Q: The target is the small ribosomal subunit protein uS7cz/uS7cy: MSRRGTAEEKIEKSDPIYRNRLVNMLVNRILKHGKKSLAYQIIYRAMKKIQQKTETNPLSVLRQAIRGVTPDIAVKARRVGGSTHQVPIEIGSTQGKALAIRWLLGASRKRPGRNMAFKFSSELVDAAKGSGDAIRKKEETHRMAEANRAFAHFR

The starting design is a 77-residue minibinder: DSYLYRLHMSRMRDAYMGSKNTKETIEALKKYRALLLANMERVKDDPKIFAELEDALEAYNQIIKEEEEDLAEEEAQ

Predicted complex (target, then binder):
Amino acid sequence: MSRRGTAEEKIEKSDPIYRNRLVNMLVNRILKHGKKSLAYQIIYRAMKKIQQKTETNPLSVLRQAIRGVTPDIAVKARRVGGSTHQVPIEIGSTQGKALAIRWLLGASRKRPGRNMAFKFSSELVDAAKGSGDAIRKKEETHRMAEANRAFAHFR
Amino acid sequence: DSYLYRLHMSRMRDAYMGSKNTKETIEALKKYRALLLANMERVKDDPKIFAELEDALEAYNQIIKEEEEDLAEEEAQ
Repeated sequence: MSRRGTAEEKIEKSDPIYRNRLVNMLVNRILKHGKKSLAYQIIYRAMKKIQQKTETNPLSVLRQAIRGVTPDIAVKARRVGGSTHQVPIEIGSTQGKALAIRWLLGASRKRPGRNMAFKFSSELVDAAKGSGDAIRKKEETHRMAEANRAFAHFR
Repeated sequence: DSYLYRLHMSRMRDAYMGSKNTKETIEALKKYRALLLANMERVKDDPKIFAELEDALEAYNQIIKEEEEDLAEEEAQ
């Protein structure tokens, strides 16, 4: 038997949710406001609801939702000449996915509904179709970045 | 994360993915919660592992309550 605990490592990696980088990013973002096990509970339950609603692979729906909400550019508050301005910042792939996850969770929390798993599944399905508040947040962020293009050199 | 914590989270996943309806999901979650409680007793002298399993137990209790509410709504329709 292996001295390295290979069975333990395989359990961690063979869980399809632990293997998905986007799911790991979701867990870490949810942990910011709660316990780790509650984060997994929300995710597992939401995945089941997506499967029931779409009859497709819920990880595919998740990937498509995150891709649709991922921004290319965002704004960041900066002090310029003694006042604060919204300065456009180009967003790398990892940072963009982190923002998309934040917006999806925020949009989910605002939805009517009885529990977070239901709200999150609904937002993910809508985002995968190109609708919902997270998509609107991405679009607003792109509009704000364009509106402040003159400040781009202060980034 | 301890092996026991990851085991009990993996079982939560199995309850959702291996069950066809809300009633079966609740039954699986309650079964796995009983196994979690047994493991908490075995590790009560290790405060780090015990605290991890308390976190897992809170999640099991919350989701069982919510699934029981979902089942009640389904049966009322």

How does it sit on the target?

A: All structures and binding effects here are computed, not measured. Binder helix 1 lies along target residues including I17, Y40, Y44 and K48. Helix 3 runs past the target's S37, L38 and Q41 and pairs acidic side chains with its K35, R45, K49 and R114.

Q: Binder Y3 rests on the target's E8 and I11, and binder Y16 on its R45 and K48, with a backbone hydrogen bond to K48. Is Y3L/Y16R harmful or helpful?

A: Harmful, the prediction suggests. No reliable pose emerges, so the new contacts are unknown. Arginine may be repelled by the target's R45 and K48, but either swap could be responsible.

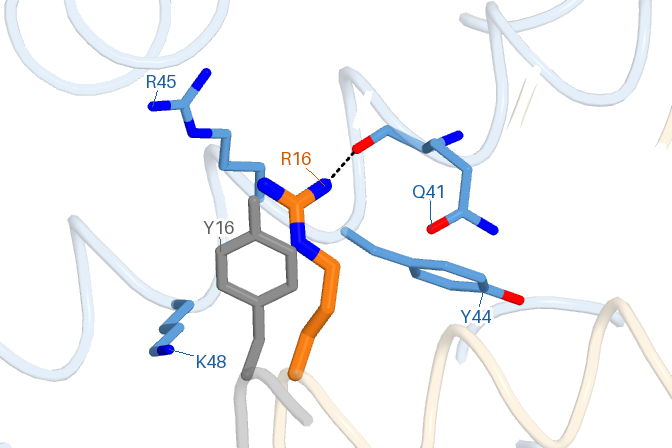
Y16R near target Q41, Y44, R45 and K48, with the old side chain gray, the new one orange and target residues blue. The close-ups each come from a single predicted structure, whose polar contacts are dashed; some don't hold up in repeat predictions, and the text doesn't count them.

Q: In helix 3, D55 hydrogen-bonds to the backbone and side chain of target S37, and E66 forms a salt bridge with target R45. Is D55S/E66D bad news for binding?

A: Yes, predicted binding weakens, and the binder's placement becomes uncertain. Both side chains get shorter, so one or both may fall short of a partner.

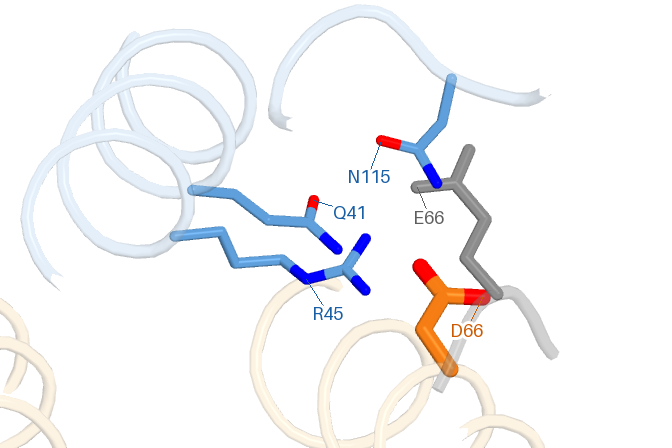
E66D beside target Q41, R45 and N115.

Q: In helix 1, M12 touches target Q41 and Y44, while R13 pairs with target D15 and lies against P16, I17 and Y44. Imagine a candidate with M12F/R13Q. How would its affinity compare?

A: It is predicted to be lower, with no dependable structure to inspect. A rigid ring at 12 might crowd the target, and glutamine at 13 gives up charge and reach, but their effects cannot be separated.

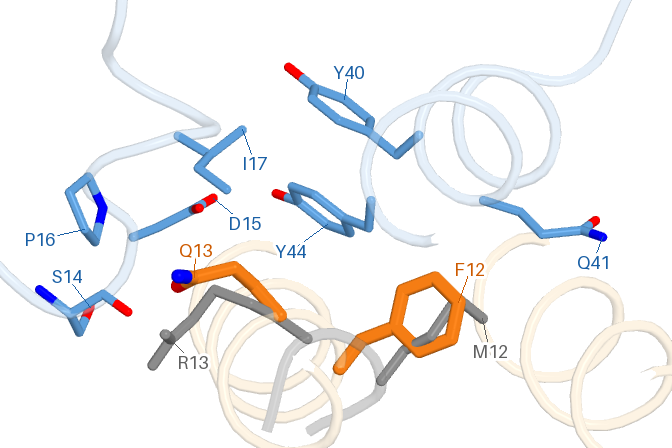
M12F and R13Q among target D15, P16, I17, Q41 and Y44.

Q: Binder R6 makes salt bridges with target E8 and E12. What does R6Y do to affinity?

A: Nothing discernible in the prediction, so the swap is left out. Tyrosine only grazes target K36 and Y40, and binder M17 loses contact with target M47. Those salt bridges seem dispensable, perhaps because water competes for the charges.

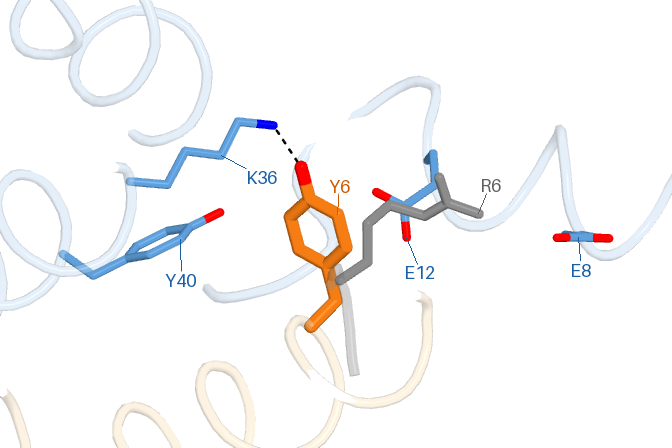
R6Y with target E8, E12, K36 and Y40.

Q: Binder A59, in helix 3, sits against target S37 and L38, and binder Y16 against target R45 and K48. Would Y16P/A59L be preferred over the working design?

A: No, the working design is expected to bind better, and the candidate finds no convincing pose. Proline could disrupt helix 1, and leucine may need more room than alanine's site offers.

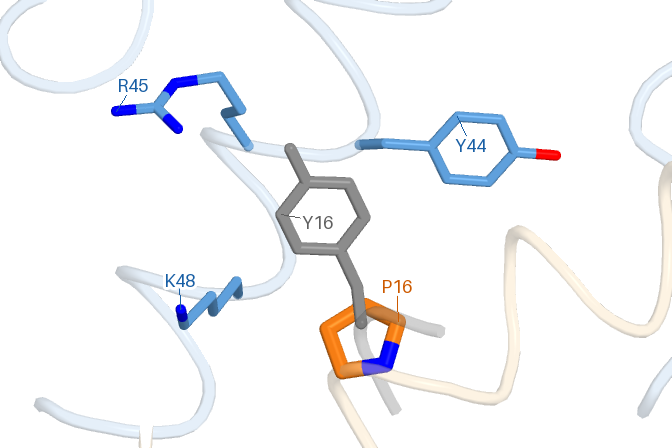
Y16P beside target Y44, R45 and K48.

Q: Binder S19, in the loop after helix 1, has a backbone hydrogen bond to target K48. Does S19D/A59Q, which also replaces the alanine facing target S37 and L38, sacrifice binding strength?

A: Yes, computed strength falls, and the contacts cannot be read reliably. Crowding at 59 is again plausible, though aspartate could also alter the loop.

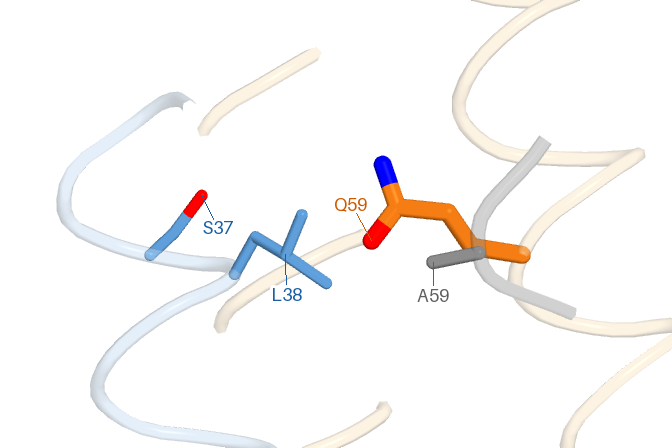
A59Q next to target S37 and L38.

Q: Y16Q/A59Y replaces the ring lying on target R45 and K48 and the methyl group against target S37 and L38. Does it hurt or help?

A: It hurts predicted binding and leaves no trustworthy pose. Losing a broad packing surface at 16, adding bulk at 59, or both could explain it.

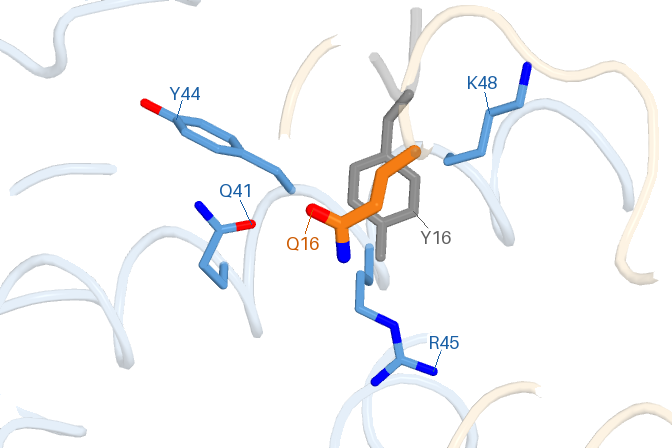
Y16Q with target Q41, Y44, R45 and K48.

Q: Is D55Q alone bad news, at the binder residue that hydrogen-bonds to target S37?

A: Yes, modelled binding is weaker, with the pose unresolved. Target S37 begins a helix, where exposed backbone NH groups suit a short, negatively charged acceptor. Glutamine is longer and neutral, and the serine tried earlier also lacks the charge, so aspartate probably fits here unusually well.

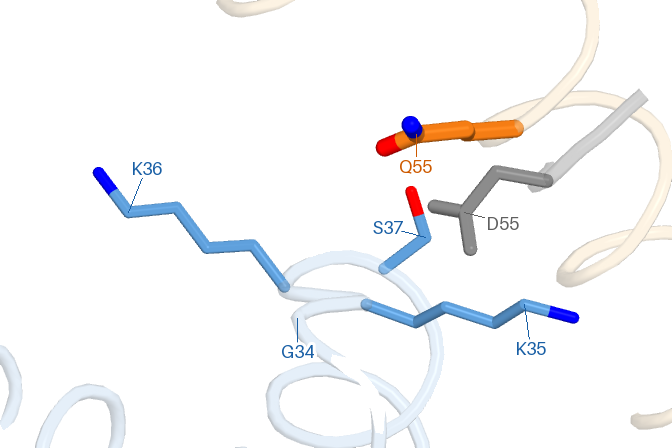
D55Q beside target G34, K35, K36 and S37.

Q: Near the end of helix 3, E73 forms a salt bridge with target R114. If a candidate differs only by E73D, how does its affinity compare?

A: Predicted affinity is roughly unchanged, and the starting design stays. Aspartate keeps the salt bridge, although binder M17 no longer leans on target K48. The long, flexible arginine can probably reach either acid.

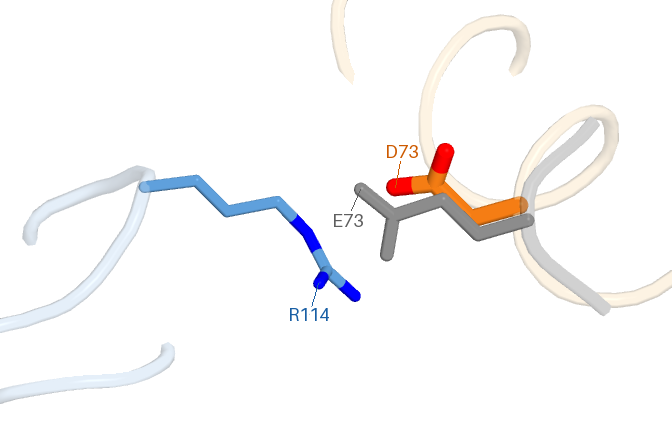
E73D with target R114.

Q: Consider Y16F, at the helix 1 tyrosine resting on target R45 and K48. What is its effect on affinity?

A: Predicted affinity increases, and this becomes the working design. Phenylalanine keeps those contacts and the backbone hydrogen bond to target K48, and also meets target Y44. Without the hydroxyl, the ring may settle better between that tyrosine and the nonpolar stems of the basic side chains.

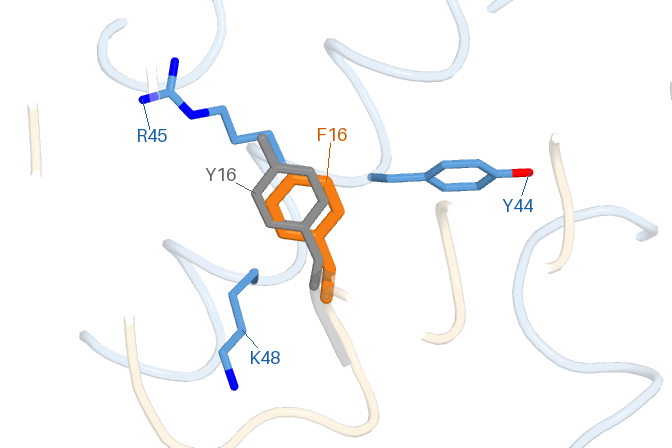
Y16F among target Y44, R45 and K48.

Q: In this design, I63 in helix 3 touches target Q41 and R45. Would I63L be preferred for engaging the target?

A: No, the working design is predicted to bind better. The candidate cannot be placed with confidence. Leucine has the same size but branches farther from the backbone, which suggests that shape matters here.

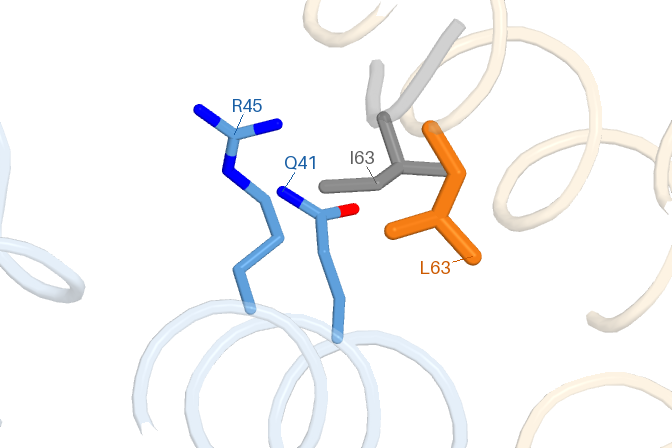
I63L beside target Q41 and R45.

Q: Binder R13 now lies against only target Y44, while binder I63 still meets target Q41 and R45. Does R13Y/I63A sacrifice binding strength?

A: No, predicted strength improves greatly, and both swaps join Y16F in the working design. Y13 spreads over target D15, P16, I17 and Y44, while A63 keeps contact with target Q41. Elsewhere, binder Y3 picks up target E8 and binder M17 reaches target Q51, though binder Y5 loses its hydrogen bond to the target's S37 backbone.

The ring plausibly suits that largely nonpolar patch, and alanine may let helix 3 seat more comfortably. Neither swap appears alone, so the credit belongs to the pair.

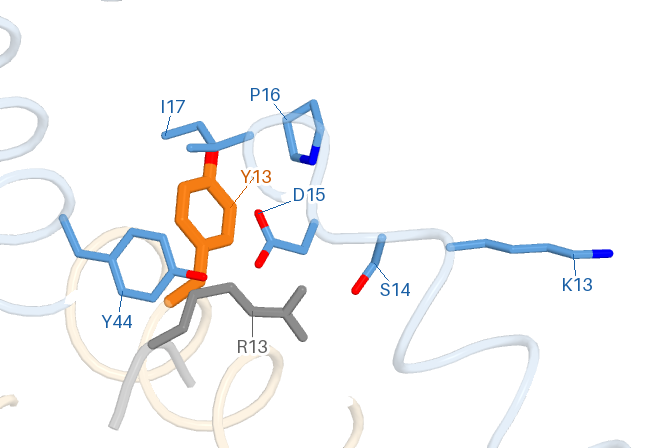
R13Y with target D15, P16, I17 and Y44.

Q: A28 in helix 2 has no lasting contact with the target, and Q62 in helix 3 touches target L38. Is A28K/Q62S harmful or helpful?

A: Neither, by the prediction, so it is not carried forward. Binder K28 remains uninvolved, S62 hydrogen-bonds to target Q41, and binder S10 gains a hydrogen bond to target S14. The new bonds may merely offset the lost packing and the cost of displacing water.

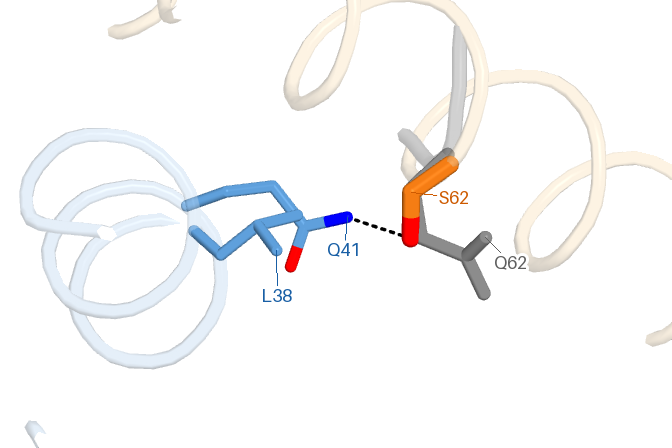
Q62S near target L38 and Q41.

Q: Is A59I by itself bad news, at the alanine against target S37 and L38?

A: Yes, the predicted loss is large, and no credible pose remains. Here position 59 is isolated, and the result agrees with the candidates carrying leucine, glutamine or tyrosine there. Helix 3 probably passes too close to the target to accept a large side chain.

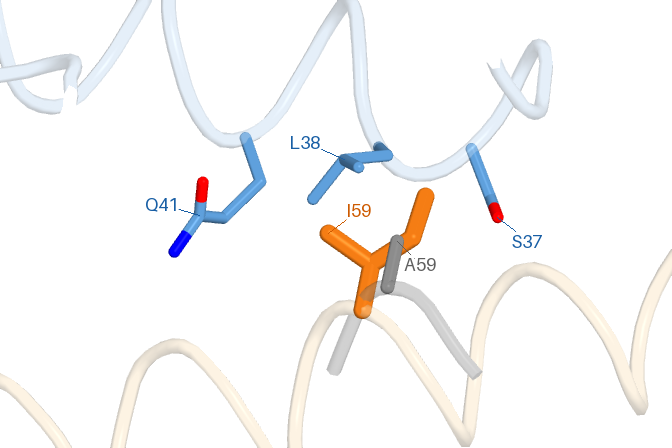
A59I beside target S37, L38 and Q41.

Q: M17 in helix 1 nestles among target M47, K48, Q51 and P58. Binder E66 hydrogen-bonds to target Q41 and lies along target R45 in a salt bridge. How would affinity compare with M17R/E66M?

A: It is expected to be lower than the working design's. R17 holds no stable contact, and M66 still touches target R45 but loses the polar interactions. Giving up nonpolar packing at 17 or charge pairing at 66 could each contribute.

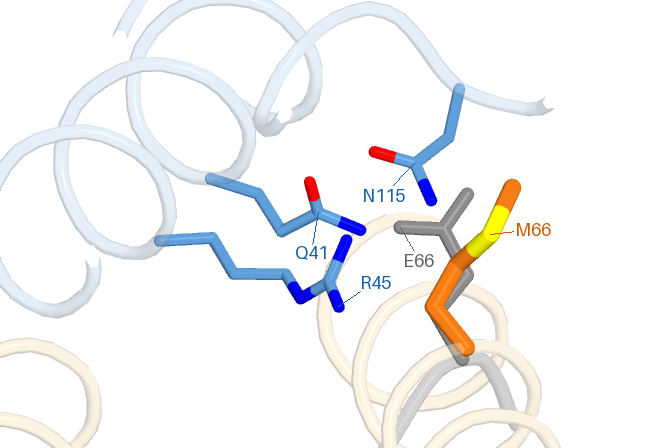
E66M with target Q41, R45 and N115.

Q: H8 in helix 1 makes no consistent target contact, whereas binder E66 engages target Q41 and R45. What effect does H8Y/E66D have on affinity?

A: No clear effect is predicted, so the working design stands. Y8 does not engage the target either, D66 preserves glutamate's interactions, and binder E58 gains packing against target K35. Keeping the acid appears sufficient at 66.

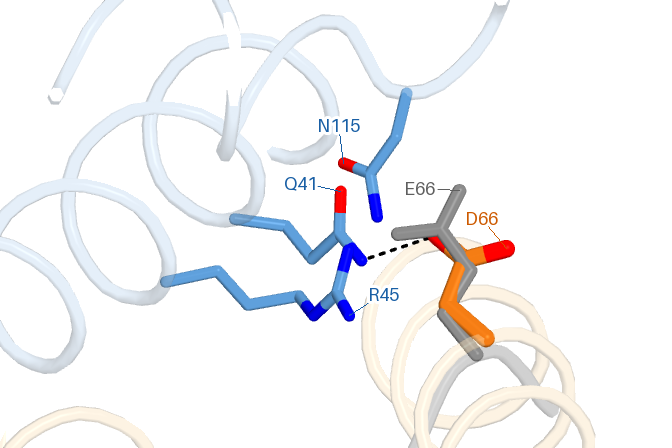
E66D near target Q41, R45 and N115.

Q: M9 in helix 1 rests on target S37 and Y40. Would M9I be preferred over the working design?

A: No, neither is predicted to bind better, and methionine stays. Isoleucine keeps those neighbors and adds target Y18 and Y44. Binder E58 also settles against target K35, but binder Y13 loses target P16, so the gains and the loss may cancel.

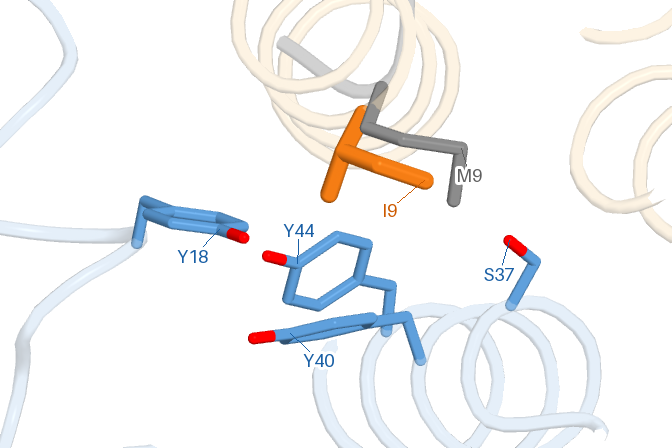
M9I among target Y18, S37, Y40 and Y44.

Q: Does E66D alone, shortening the acid that meets target Q41 and R45, sacrifice binding strength?

A: No, computed strength is preserved, though with no gain the swap is not kept. D66 retains the packing and salt bridge with target R45 but loses the hydrogen bond to target Q41, which therefore seems optional. This points to D55S as the likelier problem in D55S/E66D, although that candidate has a different background.

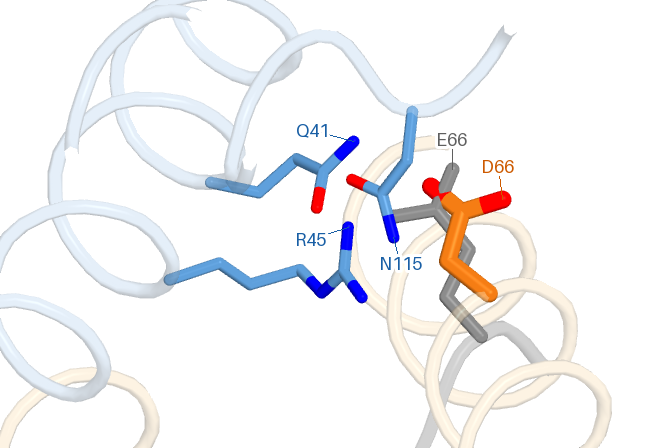
E66D alongside target Q41, R45 and N115.

Q: Which design is best overall?

A: The one carrying R13Y/Y16F/I63A. It is predicted to bind far better than the starting design, with a confidently modelled interface. Its sequence is: DSYLYRLHMSRMYDAFMGSKNTKETIEALKKYRALLLANMERVKDDPKIFAELEDALEAYNQAIKEEEEDLAEEEAQ

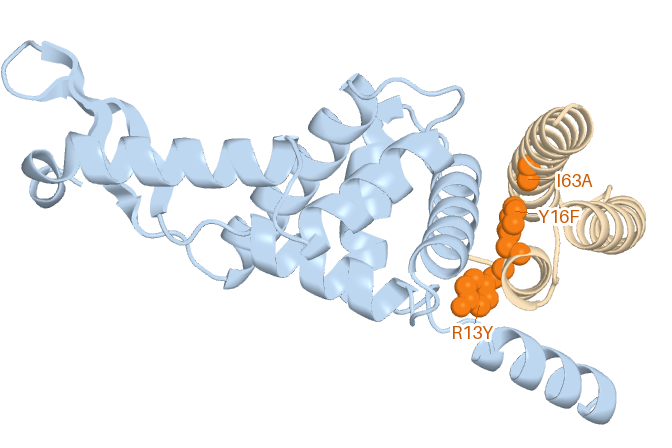
The whole final complex, with the target pale blue, the binder pale orange and the side chains of R13Y, Y16F and I63A as orange spheres.

Q: What does this target want from a binder?

A: On helix 1, the predictions favor aromatic and nonpolar side chains around target Y44. That means phenylalanine at 16 and tyrosine at 13, the latter supported only together with alanine at 63. Methionine or isoleucine serves at 9. The methionines at 12 and 17 look worth keeping, though the evidence comes from paired swaps.

On helix 3, they favor aspartate at 55 for target S37, alanine at 59 where the surfaces come close, and acids facing target R45 and R114. Either glutamate or aspartate works at 66 and 73.

They argue against bulk at 59 above all, and against glutamine at 55 or leucine at 63. Candidates without a ring at 16 also fare worse, although each carries another swap. Extra contacts alone do not ensure stronger predicted binding.